The target is DNA-directed RNA polymerase subunit Rpo4 from Candidatus Micrarchaeota.

Target sequence: MIDKAVRSNRPATLAEVAEILEKRKEEGELGFEQQTTLAYATKYAKLSKKKAAELMEELQKKDKIKPAVAAKIADILPKNSDQIRLIFANERYSLSSAEIEEVLKIVEKYRK

Starting nanobody, numbered sequentially along the chain: QVQLVESGGGLVQAGGSLRLSCAVSGRTDDILLVGWFRQAPGKEREFVATIDTLIGNTLYADSVKGRFTISRDTAKNMVFLQMNSLKIEDTALYYCAVKLPGLHFSPTDASFYDYWGQGTQVTVSS

Predicted starting complex, target first:
């Protein structure tokens, strides 16, 4: 993880990580962790930074969706309820079927 | 699940060479790092070398830099550790380990590696 994201200890999407590390690369050489993380983030980010941020903002309008979970959803773009349940596996609560459907509808707006 | 099988360990005289192999099987399309760790009797498991699966960057512990080379055959899902100029202090059980993707990791910290092999013994005699 890059120094700023680690120091702030805030959630970041893969798209944001890639942008931060690309800027760090322009300023100097990246270390092993940073180069590997940049390669991973670049390959697996599904949305641009702008679209990922918009999706996170919309998801966080729901009280149960905290910033870290919103970032996971933006990176994964879950296709079905099972994938959403996996994202929430480590949370102390679960979403109802109706809540899951709302999340899926929101995510589908960004998939294209 | 990922399964790891090490091979190539054995007894070798100081100054000699060995090549360790790690066969990686299972769900190999979602692996970020493949690394080697070692544990000598009475010591903590320590980092030796790691290679990423995306761009092939490598990282070595200072104690083995210049003597050991990690490499990967992507077509065969094999990772190798070429160990040259072996020293008595290189005697240890050598483990292959895999790290799955994640943003928070230290490549030299064993606790960040998700799957481990059973180990192969390397014994260096004087």
């Amino acid at each position: 993880m890059i120094d700023k994201a680690v120091r702030s200890n805030r959630p970041a999407t893969l798209a944001e990580v890639a942008e931060i590390l690309e800027k760090r690369k322009e300023e100097g050489e990246l270390g092993f962790e940073q180069q590997t993380t940049l390669a991973y983030a670049t390959k697996y980010a599904k949305l641009s930074k702008k679209k990922a941020a918009e999706l996170m903002e919309e998801l966080q309008k729901k009280d149960k969706i905290k910033p870290a979970v919103a970032a996971k959803i933006a990176d994964i773009l879950p296709k079905n309820s099972d994938q959403i349940r996996l994202i929430f596996a480590n949370e102390r609560y679960s979403l109802s079927s109706a809540e899951i459907e709302e999340v899926l509808k929101i995510v589908e707006k960004y998939r294209k | 699940q990922v399964q790891l099988v090490e091979s190539g360990g054995g007894l070798v005289q100081a100054g000699g060479s060995l090549r360790l192999s790690c066969a990686v099987s299972g769900r190999t399309d979602d692996i970020l790092l493949v690394g080697w760790f070692r544990q000598a009797p009475g010591k903590e498991r320590e980092f030796v070398a790691t290679i990423d699966t995306l761009i092939g960057n490598t990282l070595y512990a200072d104690s083995v830099k210049g003597r050991f080379t990690i490499s990967r055959d992507t077509a065969k899902n094999m990772v190798f550790l070429q160990m040259n100029s072996l020293k008595i202090e290189d005697t240890a059980l050598y483990y292959c380990a895999v790290k799955l993707p994640g943003l928070h990791f230290s490549p030299t910290d064993a606790s960040f590696y998700d799957y481990w092999g059973q180990g192969t013994q390397v014994t260096v005699s004087s």

All structures here are computed rather than measured, and each effect on binding is a judgment drawn from how a structure prediction model scores the interface.

What happens when the nanobody takes Leu32 to Met in CDR1 and Phe105 to Tyr in CDR3?

Computed binding goes down, so the starting design remains the parent, the design on which the next round builds. In the parent, both side chains rest on target Thr36, and Phe105 also meets target Glu33. The variant cannot be placed reliably, leaving it unclear whether the flexible methionine or the added hydroxyl is responsible.

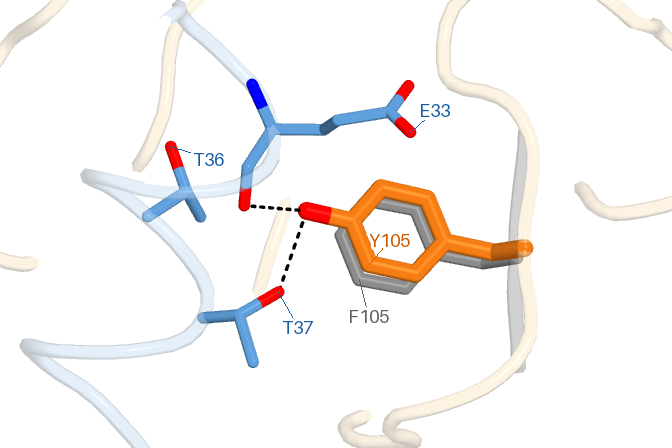
Binder Phe105 to Tyr beside target Glu33, Thr36 and Thr37, with the old side chain gray, the new one orange and target residues blue. Dashes in these pictures mark polar contacts in a single prediction; the text follows the consensus of the predictions, so the two can differ.

How does Leu54 to Trp, in the binder's CDR2, fare?

It is predicted to impair binding. The leucine lies against Ala39 and Tyr40 on a target helix. No dependable arrangement emerges with tryptophan, though its double ring may simply be too bulky here.

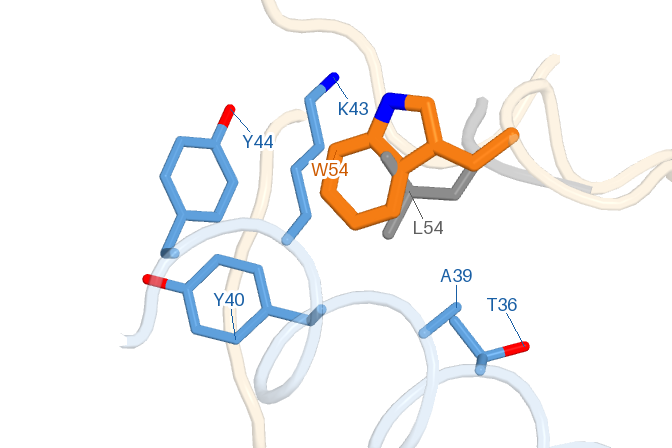
Binder Leu54 to Trp with target Thr36, Ala39, Tyr40, Lys43 and Tyr44.

What about binder Leu54 to Thr, paired with Leu103 to Phe in CDR3?

Predicted affinity is about the same, and the parent stays. Thr54 keeps target Ala39 but trades Tyr40 for Lys43. Phe103 retains the leucine's contact with target Leu14 and also reaches Val17 and Thr37. The substitutions may each be neutral, or they may cancel.

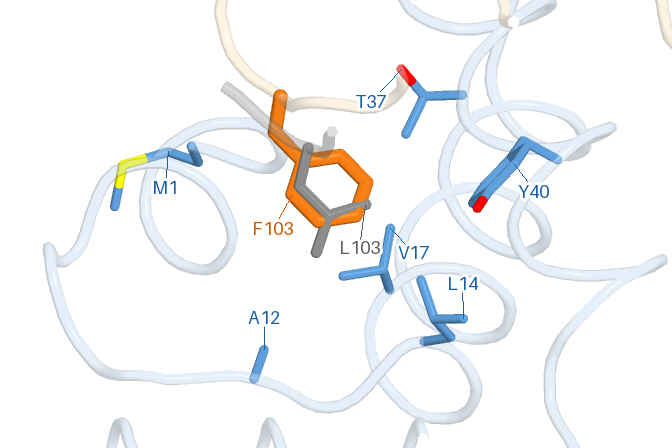
Binder Leu103 to Phe among target Met1, Ala12, Leu14, Val17, Thr37 and Tyr40.

What does Leu59 to Lys do in the binder's CDR2?

Computed binding is essentially unchanged, and the substitution is not kept. Either side chain leans on target Phe32, suggesting that lysine's hydrocarbon stem can stand in for leucine against the ring.

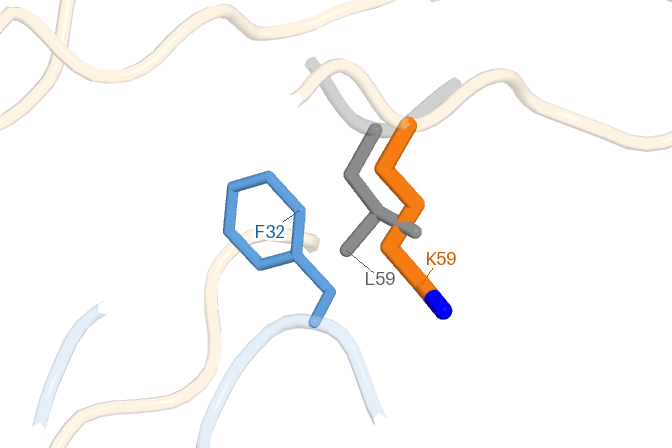
Binder Leu59 to Lys next to target Phe32.

How does the binder respond to Asp52 to Asn in CDR2 with Gly102 to Asn in CDR3?

Predicted affinity is much higher, and this variant becomes the parent. Asn52 preserves the hydrogen bond to target Thr36, while its packing shifts from that residue to target Phe32. A neutral amide is plausibly easier to bury here than a charged carboxylate. Asn102 just grazes target Tyr40, whereas glycine has no consistent partner.

Elsewhere, binder Asp30 gains a hydrogen bond to target Tyr44, binder Pro101 settles against the same tyrosine, and binder Leu103 reaches target Thr37, although binder Leu54 leaves target Tyr40. This round alone cannot divide the credit between the substitutions.

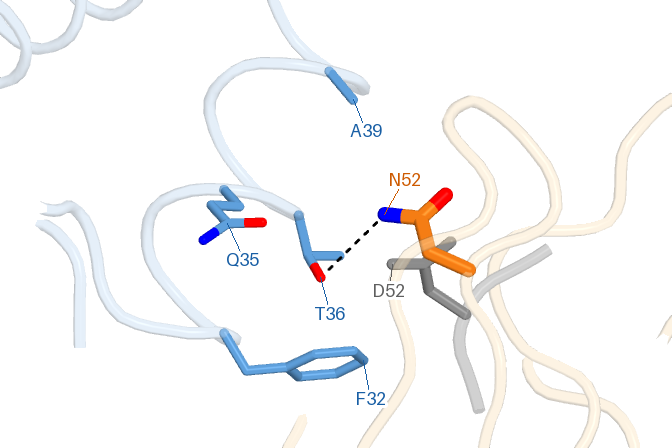
Binder Asp52 to Asn with target Phe32, Gln35, Thr36 and Ala39.

What follows from binder Leu32 to Ser together with Pro107 to Tyr in CDR3?

The pair is predicted to destabilize the complex greatly and is dropped. In the parent, binder Leu32 covers target Thr36, and Pro107 sits against target Phe32 and Glu33. Serine offers less nonpolar surface, and tyrosine replaces a compact, rigid ring with a large one. Either could matter, but the variant's placement is too uncertain to tell.

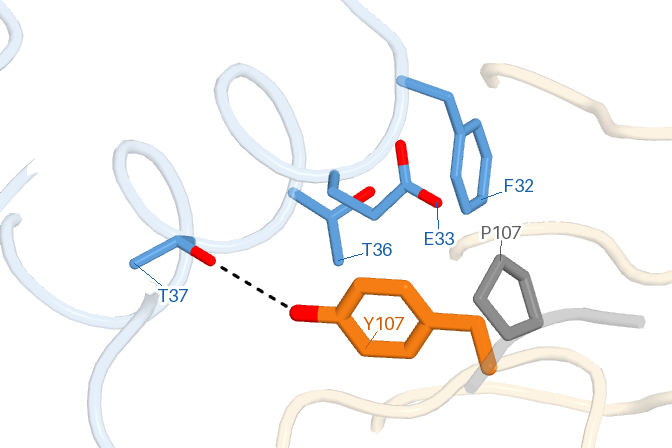
Binder Pro107 to Tyr near target Phe32, Glu33, Thr36 and Thr37.

And binder Leu32 to Gly with Asn57 to Ala in CDR2?

This variant is far inferior by the score, so the parent stands. Gly32 has no side chain to lay on target Thr36. Ala57 still meets target Phe32 but cannot make the asparagine's hydrogen bond to target Gln35. A new backbone hydrogen bond between binder Asp29 and target Lys43 apparently does not compensate.

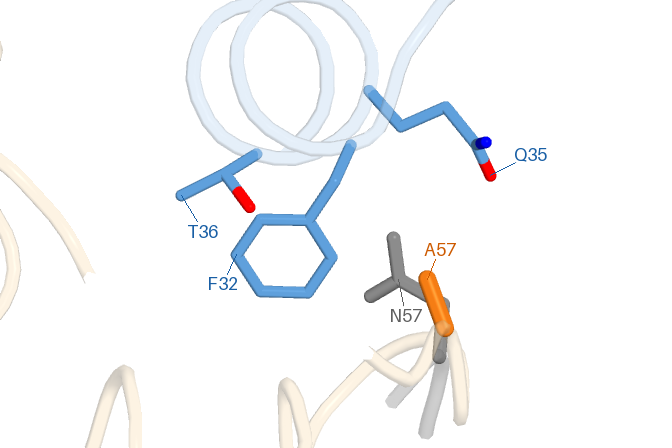
Binder Asn57 to Ala beside target Phe32, Gln35 and Thr36.

What is the effect of binder Leu32 to Lys plus Phe105 to Gly?

Computed binding falls sharply, and neither is kept. The parent's side chains both press on target Thr36, with Phe105 also against target Glu33. Adding a charge and removing a ring probably spoils that nonpolar cover, though there is no trustworthy model of the complex to confirm it.

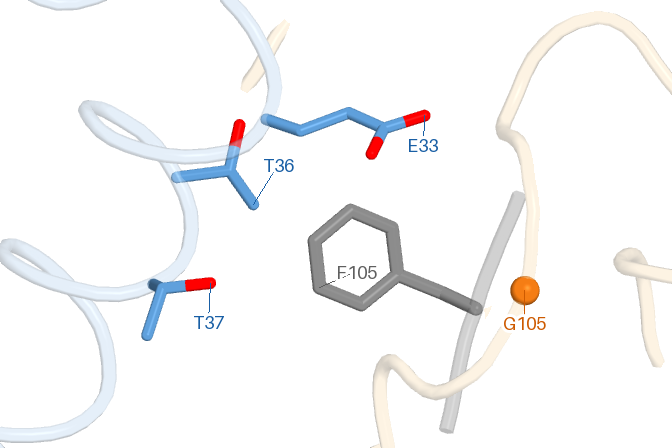
Binder Phe105 to Gly, overlaid on the parent's pose, with target Glu33, Thr36 and Thr37.

How do binder Asp30 to Glu in CDR1 and Leu54 to Arg fare together?

They are predicted to impair binding severely and are discarded. In the parent, Asp30 hydrogen-bonds to target Tyr44, and Leu54 now lies against target Ala39 and Lys43. Glutamate's extra length might upset the hydrogen bond, and arginine would bring bulk and positive charge near the lysine. Both ideas are conjecture, since the variant finds no convincing position.

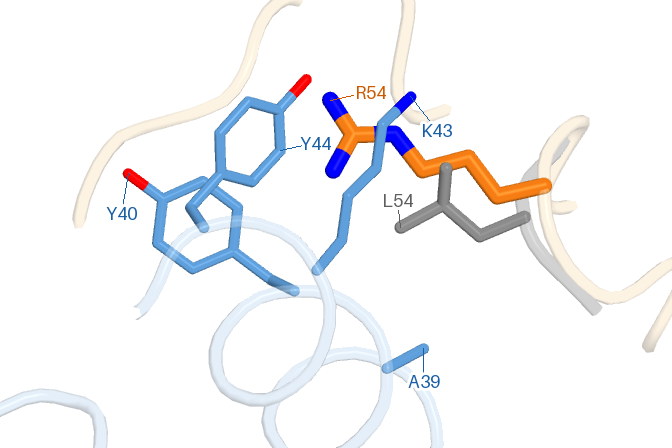
Binder Leu54 to Arg, overlaid on the parent's pose, with target Ala39, Tyr40, Lys43 and Tyr44.

What comes of the neighboring substitutions Asn57 to Pro and Thr58 to Ala in the binder's CDR2?

Predicted affinity is much lower, and the parent is retained. Asn57 rests on target Phe32 and hydrogen-bonds to target Gln35, whereas proline only skims them. Binder position 58 brushes that phenylalanine both before and after. Proline may distort the backbone as well as giving up contact, but its effect is not isolated.

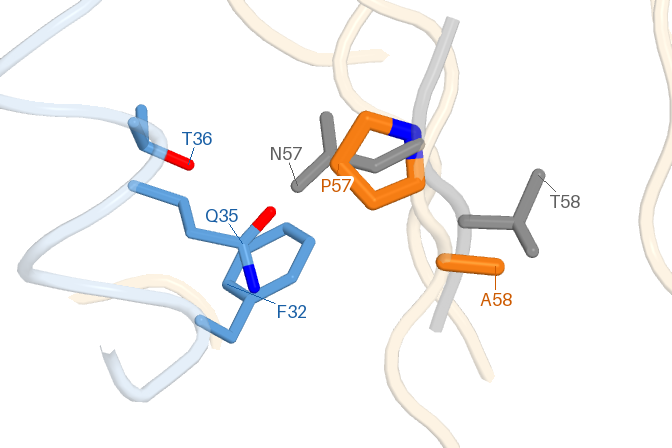
Binder Asn57 to Pro and Thr58 to Ala with target Phe32, Gln35 and Thr36.

What does Pro101 to Ala do in the binder's CDR3?

It is predicted to stabilize the complex and is carried forward. Alanine nestles against target Tyr40 and Tyr44 just as proline does, so the contacts do not explain the gain. Perhaps the loop settles more easily without proline's backbone constraint.

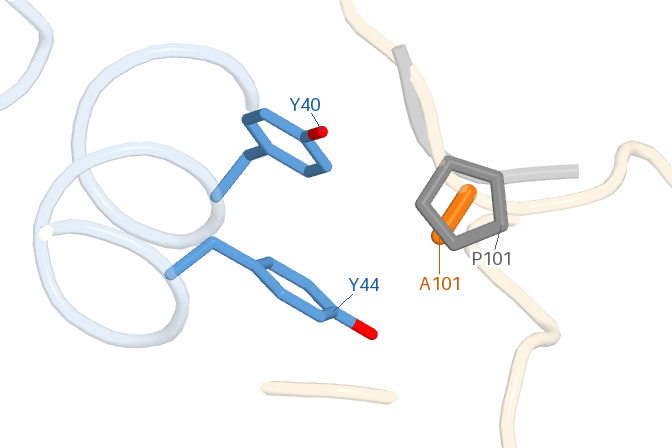
Binder Pro101 to Ala beside target Tyr40 and Tyr44.

How does binder Asn52 to Ile compare with this parent?

It is far inferior by the score and is set aside. Isoleucine touches target Phe32, Gln35 and Thr36 but cannot hydrogen-bond to the threonine. Binder Ile55 also loses target Gln35, and binder Asn57 loses target Phe32. The branched side chain seems to displace its neighbors while leaving a hydroxyl without its partner.

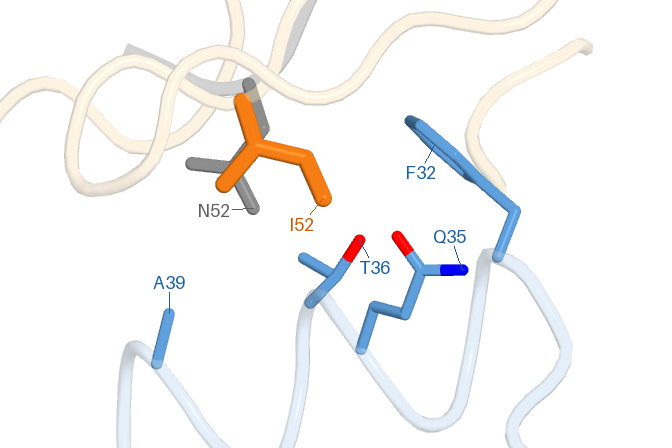
Binder Asn52 to Ile among target Phe32, Gln35, Thr36 and Ala39.

What happens with binder Asp29 to Pro in CDR1 and Asn57 to Leu?

Computed binding goes up, and both substitutions pass into the parent. Leu57 lies against target Phe32 and Gln35 without the asparagine's hydrogen bond, so that bond appears dispensable when packing is maintained. Asp29 only grazes target Lys43 and Tyr44, and Pro29 makes no lasting contact, though it may stiffen the loop. Either substitution could supply the gain.

Meanwhile, binder Asp30 adds packing against target Tyr44, while binder Asn52, Leu54 and Ile55 lose touch with target Phe32, Lys43 and Gln35, respectively.

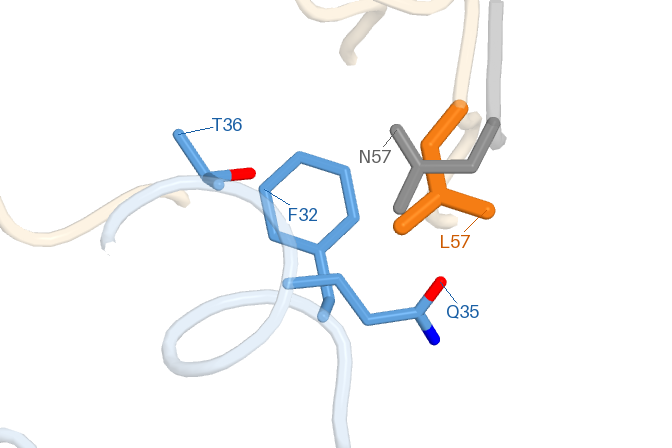
Binder Asn57 to Leu with target Phe32, Gln35 and Thr36.

What about binder Leu32 to Phe alongside Ile55 to Val in CDR2?

Predicted affinity is far lower, and the parent stays. The binder's new phenylalanine keeps target Thr36 and adds Tyr40, and Val55 holds the isoleucine's contact with target Ala39. However, binder Leu103 loses target Leu14. The larger ring may nudge CDR3 aside, although the shorter valine could also contribute.

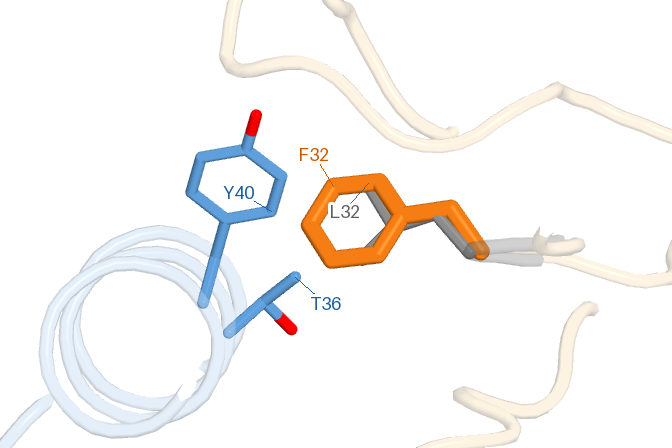
Binder Leu32 to Phe near target Thr36 and Tyr40.

How does the binder take Asn52 to Thr with Asn102 to Phe?

The pair is predicted to destabilize the complex markedly and is rejected. In the parent, Asn52 hydrogen-bonds to target Thr36, and Asn102 lightly brushes target Tyr40. Threonine may be too short for that bond, or phenylalanine too large for its site, but no reliable structure is available to decide.

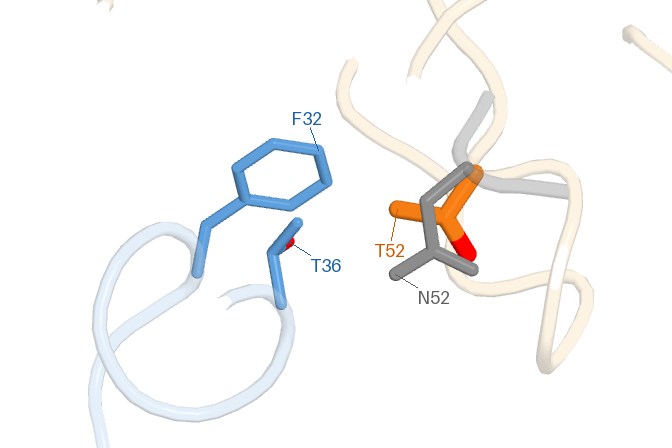
Binder Asn52 to Thr beside target Phe32 and Thr36.

What does binder Asn52 to Asp, the starting residue, do on its own?

Computed binding goes down, so asparagine stays. Aspartate loses the hydrogen bond to target Thr36 and scarcely contacts it. The two residues are nearly the same shape, which points to a preference for the neutral amide. It also suggests that Asn52 supplies at least part of the gain seen when it arrives with Asn102.

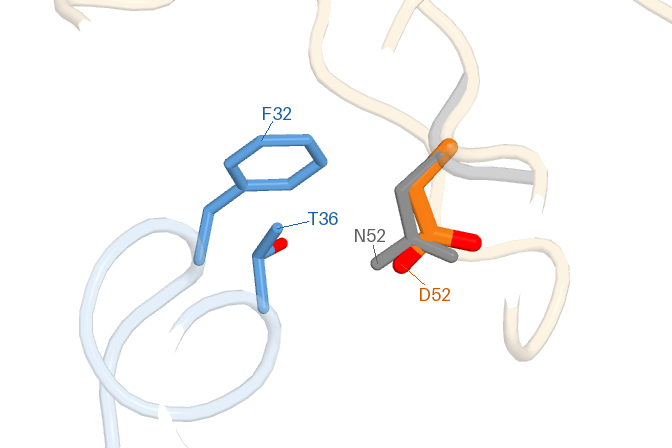
Binder Asn52 to Asp beside target Phe32 and Thr36.

Which design comes out best overall?

It is the nanobody carrying Asp29 to Pro, Asp52 to Asn, Asn57 to Leu, Pro101 to Ala and Gly102 to Asn. It is far superior to the start by the score, and its interface is predicted with moderate confidence.

Final sequence: QVQLVESGGGLVQAGGSLRLSCAVSGRTPDILLVGWFRQAPGKEREFVATINTLIGLTLYADSVKGRFTISRDTAKNMVFLQMNSLKIEDTALYYCAVKLANLHFSPTDASFYDYWGQGTQVTVSS

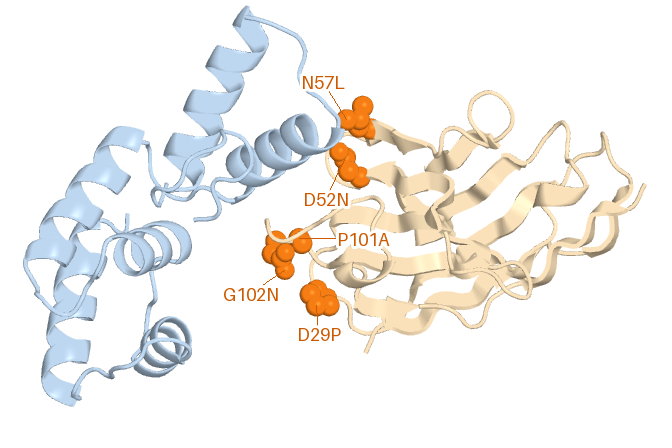
The whole final complex, with the target pale blue, the binder pale orange and side chains that differ from the start as orange spheres.

What does this target want from a binder?

The predictions favor mostly nonpolar cover over the target's helical surface from Phe32 to Tyr44. Binder Leu33, Thr50, Leu57, Leu59 and Pro107 surround target Phe32, with lysine tolerated at binder position 59. Target Thr36 is best served by a hydrogen bond from binder Asn52, flanked by binder Leu32 and Phe105.

Farther along, medium-sized aliphatic side chains at binder positions 54 and 55 cover target Ala39. Alanine is preferred to proline at binder position 101, against target Tyr40, and binder Asp30 hydrogen-bonds to target Tyr44. Binder Leu103 spans target Leu14, Thr37 and Tyr40.

On the binder, the predictions disfavor aspartate or isoleucine at 52 and tryptophan at 54. Every variant that replaces Leu32, Phe105 or Pro107 also scores lower, as do those with Thr52, Arg54, Ala57 or Pro57, but these warnings are less certain because each comes from paired substitutions. Touching more target residues does not by itself raise predicted affinity.